Mutating a nanobody against acylphosphatase

The starting design is a nanobody modelled against two helices and a neighbouring loop of acylphosphatase from Methylocystaceae, which it meets with its three CDRs and part of its framework. Every structure here, like every gain, loss or tie, is computed rather than measured.

Target sequence: MRRKALRIIVSGRVQGVGFRAFLAHAAARLELSGFARNRGQDEVETLVAGEATALEDFARLARHGPPGARVESYREEEASAAEAGEAGFVVAPSV

Starting nanobody: QVQLQESGGGLVQPGGSLRLSCAASGSIVSKDVVGWYRQAPGKQREPVAISITDSIAYYAEPVKGRFTISRDNAQNKVYLQMNSLKPEDTAVYYCWLLSTALHRESWGQGTQVTVSS

Numbering runs sequentially along each chain and follows no antibody scheme. CDR1 lies against target R29 and L61, CDR2 covers target F22, H25, R29 and P67, and CDR3 reaches target T53, D57, R60 and L61. Binder Y37, W96, E105 and W107 surround target H64. All mutations are in the binder, and each variant is built on and compared with the reference, the best design so far.

The first variant is K31->Y in CDR1, where the lysine rests against target R29 and shares a backbone hydrogen bond with it. Computed binding goes down. The variant cannot be placed reliably, so contacts offer no explanation, though a rigid ring may suit this spot less than a flexible chain.

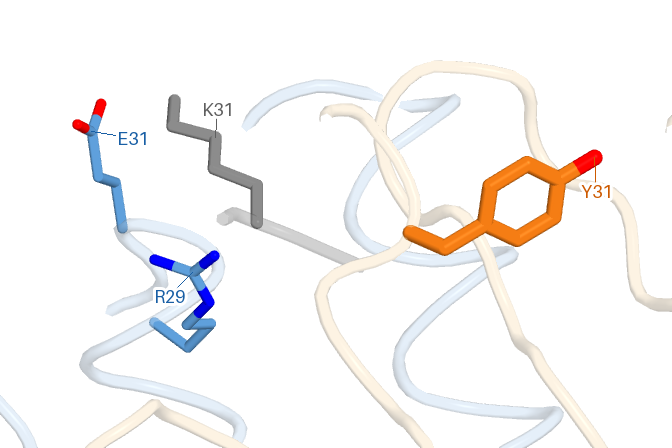
K31->Y is laid onto the reference pose, with the old side chain gray, the new one orange, and target R29 and E31 blue. The close-ups each come from a single predicted structure, whose polar contacts are dashed; the discussion ignores those that don't recur across predictions.

Y58->W changes a CDR2 tyrosine that packs against target F22 and P67 and hydrogen bonds to target H25 and the backbone of A21 and F22. Predicted affinity falls sharply, and no dependable pose emerges. The double ring may be too bulky for the space between helix and loop.

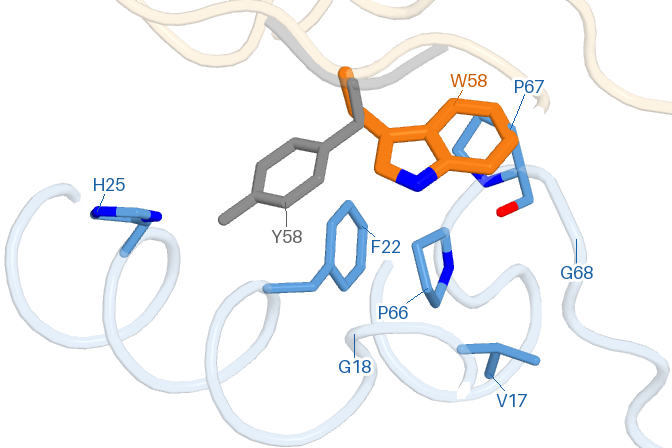
Y58->W is overlaid on the reference pose near target F22, H25 and P67.

Y58->H replaces the same tyrosine, between target F22, H25 and P67, with histidine. This variant scores above the reference and takes its place. H58 loses the bonds to the target backbone but keeps the packing and the hydrogen bond to target H25, suggesting that a smaller polar ring fits more comfortably.

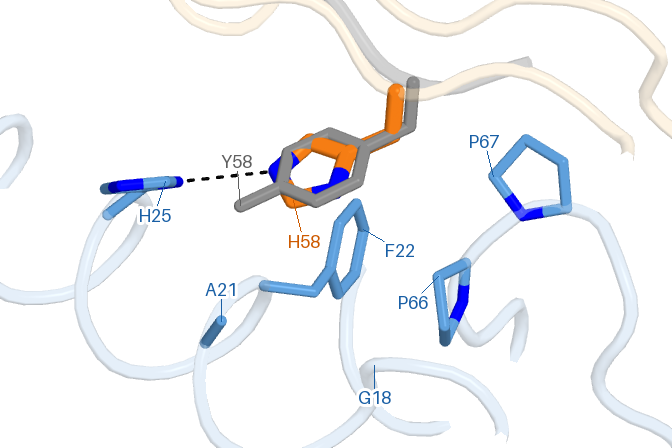
Y58->H is shown among target A21, F22, H25 and P67.

V33->K and T100->I come together. The valine packs against target L61, while the threonine only grazes target L30 and D57. Computed binding goes down steeply, leaving the pose uncertain. Burying a lysine charge beside leucine is a plausible cause, but neither mutation is tested alone.

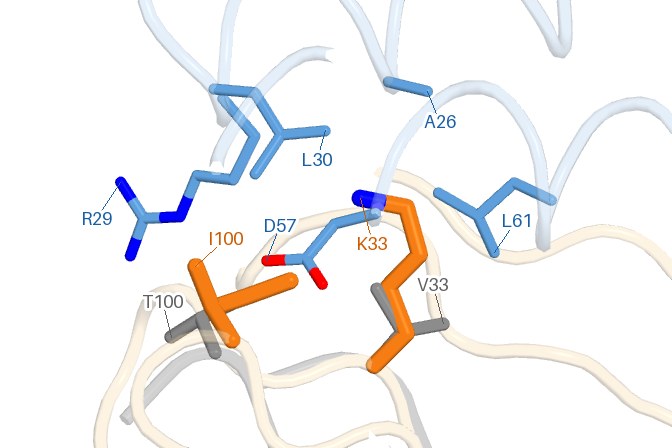
V33->K and T100->I are laid onto the reference pose near target L30, D57 and L61.

H103->N alters a CDR3 histidine that packs against and hydrogen bonds to target T53 and D57, with a backbone hydrogen bond to target R60. The variant scores far below the reference and has no trustworthy pose. Asparagine is also polar, but its amide may reproduce neither the ring's packing nor its bonding geometry.

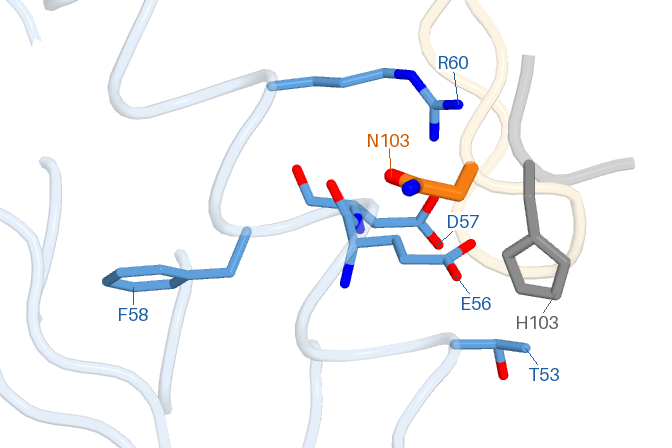
H103->N is overlaid on the reference pose beside target T53, D57 and R60.

K31->R and V33->F both change CDR1. In the current reference the lysine just brushes target R29, and the valine meets target L61. Predicted affinity rises, and both mutations are carried forward with H58. F33 spreads across target A26, R29, L30 and L61, while R31 packs against target R29 despite their like charges. Fuller coverage of a nonpolar patch probably helps, although the credit cannot be divided.

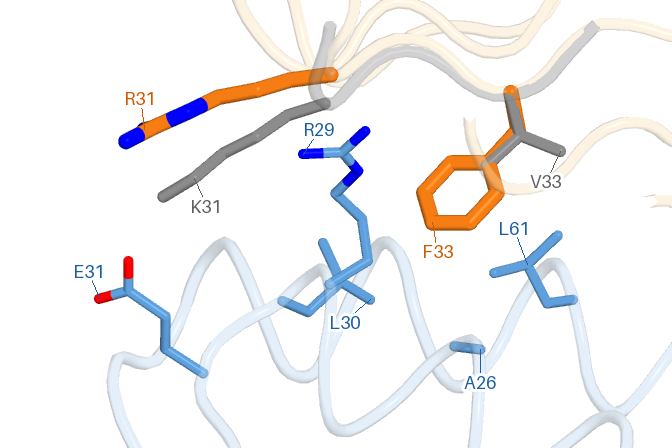
V33->F and K31->R appear with target A26, R29, L30 and L61.

Y59->H and S99->Q replace residues in marginal contact with target P67 and D57, respectively. There is a large fall in predicted affinity. H59 stays marginal, Q99 has no lasting contact, and binder T100 now rests against target L30. These modest shifts do not explain the loss.

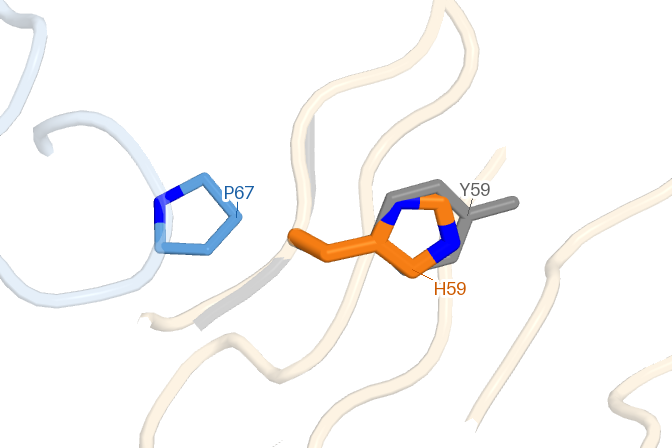
Y59->H is shown beside target P67.

I28->D in CDR1 and D54->E in CDR2 change residues that make no consistent contact with the target. Computed binding goes up, and this variant becomes the reference. Neither new side chain engages the target steadily either, so the cause may be indirect, perhaps loop shape or overall charge.

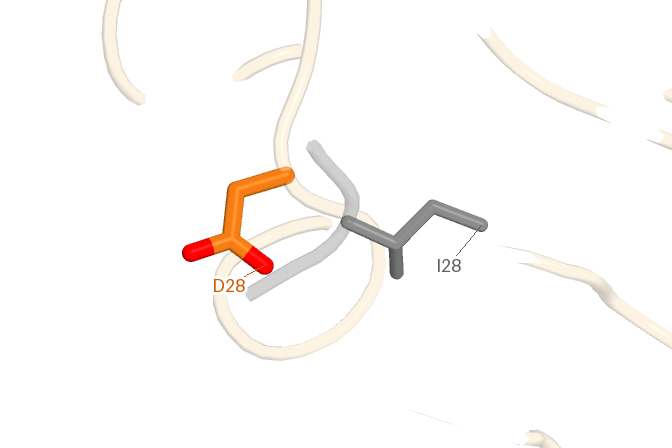
I28->D is shown with no target residue near enough to draw.

F33->W and H103->Y enlarge two rings, the first lying on target R29, L30 and L61, the second touching target T53 and hydrogen bonding to D57. The pair scores far below the reference, with no reliable placement. Either larger ring could crowd its site.

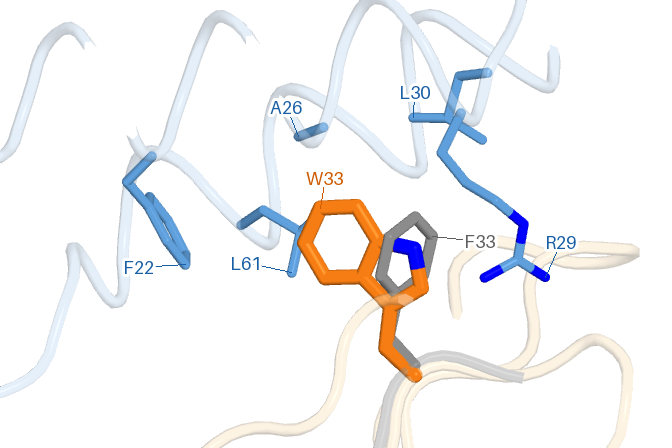
F33->W is laid onto the reference pose near target R29, L30 and L61.

Binder T53->Y and T100->N replace threonines that skim target R29, with T100 also grazing target D57. Predicted affinity falls a long way. Y53 packs against target R29, N100 only brushes it, and binder Q44 gains a hydrogen bond to target R70. The contacts leave the loss unexplained, and show that adding interactions need not improve a design.

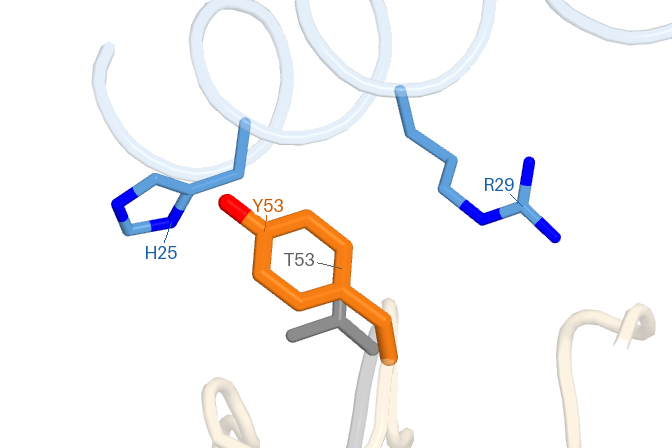
Binder T53->Y appears with target H25 and R29.

Y59->F is paired with L98->R. The tyrosine lightly touches target P67, and the leucine sits against target D57, R60 and L61. Computed binding is essentially unchanged, so the reference stays. F59 remains peripheral, and binder E105 gains contact with target R60. R98 forms a salt bridge with target D57, but leaves L61 and lies near the positive R60, so the gains and costs may cancel.

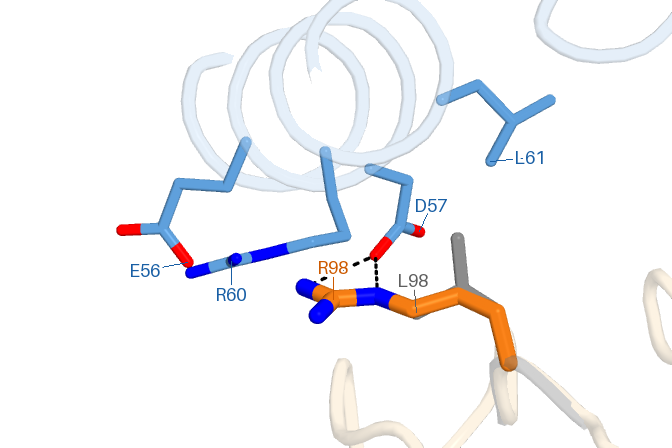
L98->R is shown with target D57, R60 and L61.

H58->M and H103->F replace the histidines that hydrogen bond to target H25 and D57, respectively. Computed binding drops heavily, and the pose is unresolved. Both replacements are nonpolar, so losing those bonds is a likely reason, though the share of each is unknown.

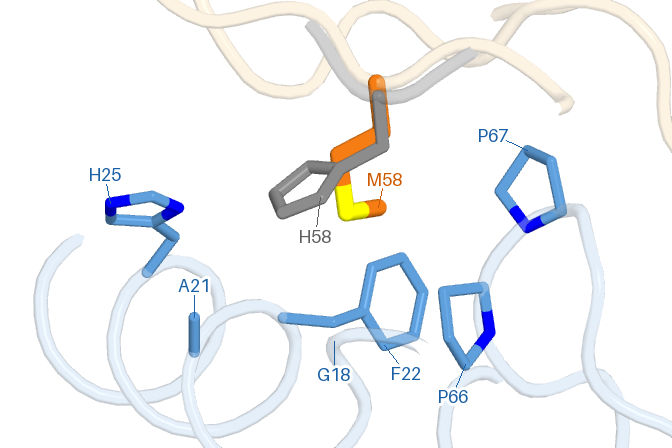
H58->M is overlaid on the reference pose near target F22, H25 and P67.

H103->S, on its own, removes the ring that lies against target T53 and D57. The variant scores below the reference. Serine still hydrogen bonds to target D57 and has a backbone bond to target R60, but the packing is gone. Histidine therefore seems to contribute shape as well as polarity.

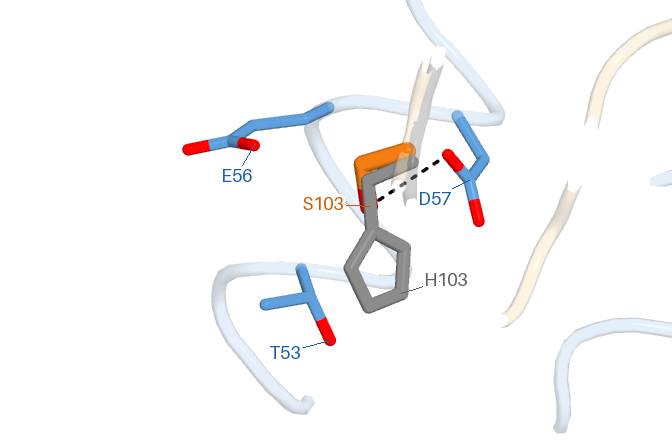
H103->S appears beside target T53, E56 and D57.

Binder T53->M lengthens a side chain that scarcely reaches target R29. Predicted affinity holds about level, and the mutation is not kept. Methionine packs against that arginine while binder W96 loses contact with target L61, possibly an even trade.

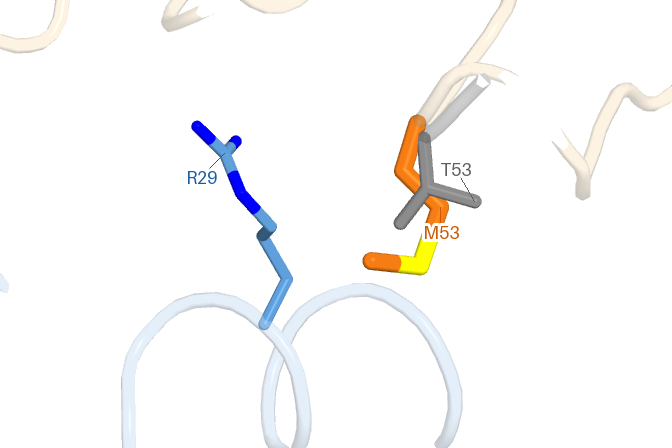
Binder T53->M is shown next to target R29.

R31->G and F33->Y change an arginine with a backbone hydrogen bond to target R29 and the phenylalanine covering target R29, L30 and L61. The result scores far below the reference. Both positions keep those contacts, although binder W96 parts from target L61. Glycine may loosen the loop, or the tyrosine hydroxyl may be costly to bury.

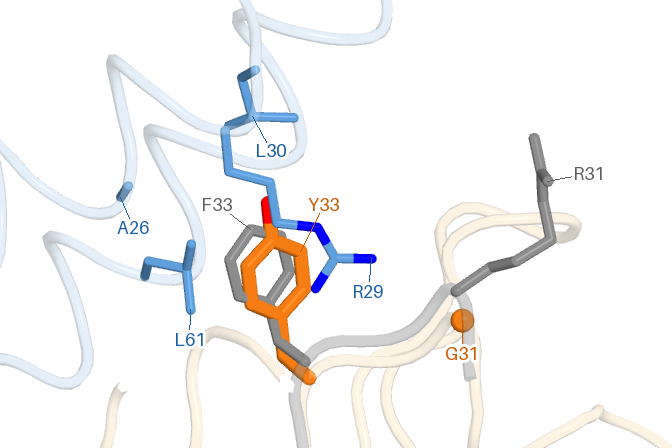
F33->Y and R31->G appear with target A26, R29, L30 and L61.

F33->Y is next combined with I56->P, changing the same ring on the target's leucines and an isoleucine resting against target H25. Predicted affinity falls steeply. Y33 retains the ring's contacts, P56 hardly reaches target H25, and binder I52 gains contact with target A26. Two large losses cast suspicion on Y33, but it is never isolated, and proline could itself distort CDR2.

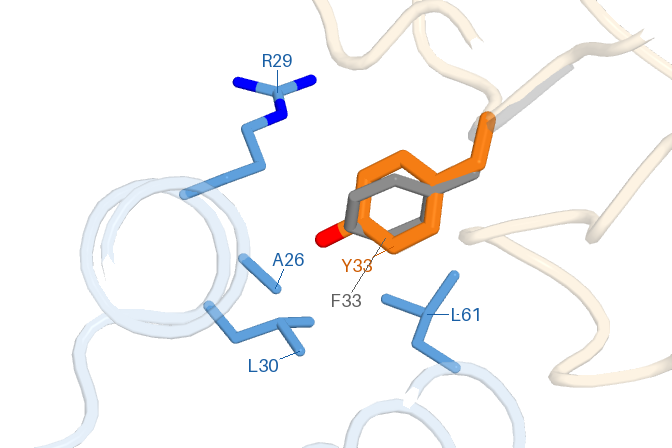
F33->Y is shown against target A26, R29, L30 and L61.

R31->Y and R104->P replace two arginines, one with a backbone bond to target R29 and one in glancing contact with target R60. Computed binding goes down greatly. Both contacts survive, but binder H103 no longer packs against target T53 and D57. The neighbouring proline may reshape CDR3, and Y31, unfavorable earlier on its own, may add to the loss.

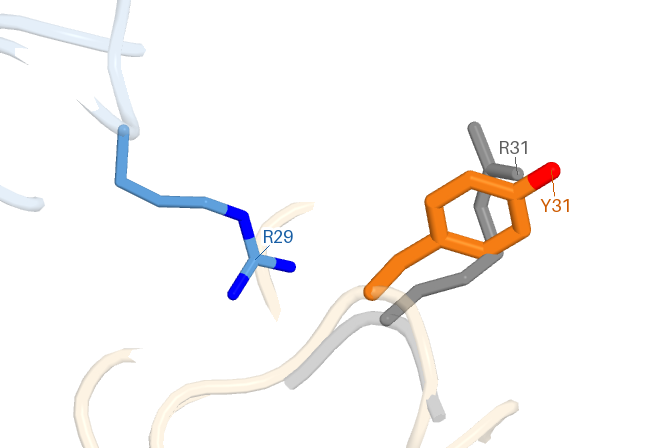
R31->Y appears beside target R29.

The best design overall carries I28->D, K31->R, V33->F, D54->E and Y58->H. It scores far above the start, and its interface is predicted with confidence.

Final nanobody: QVQLQESGGGLVQPGGSLRLSCAASGSDVSRDFVGWYRQAPGKQREPVAISITESIAHYAEPVKGRFTISRDNAQNKVYLQMNSLKPEDTAVYYCWLLSTALHRESWGQGTQVTVSS

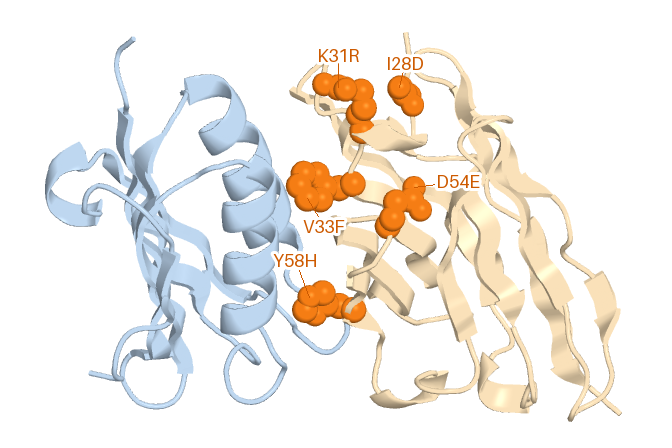
The whole final complex shows the target in pale blue and the binder in pale orange, with side chains that differ from the start as orange spheres.

Against this target, the predictions favor phenylalanine at binder position 33, over target L30 and L61, together with arginine at 31. They favor compact polar rings at 58 and 103, where histidines combine packing with hydrogen bonds to target H25 and D57. Acidic residues at 28 and 54 are favored as a pair, without steady target contact. The rest of the modelled interface relies on aliphatic side chains at binder 50, 52, 56 and 98, although arginine appears tolerated at 98, and on the largely aromatic group around target H64, which no variant tests.

The predictions disfavor tyrosine at 31, tryptophan at 58, and asparagine or serine at 103. Less certainly, because the evidence comes from paired mutations, they argue against a charge, a hydroxyl or a larger ring at 33, nonpolar replacements for the two histidines, and proline at 56 or 104.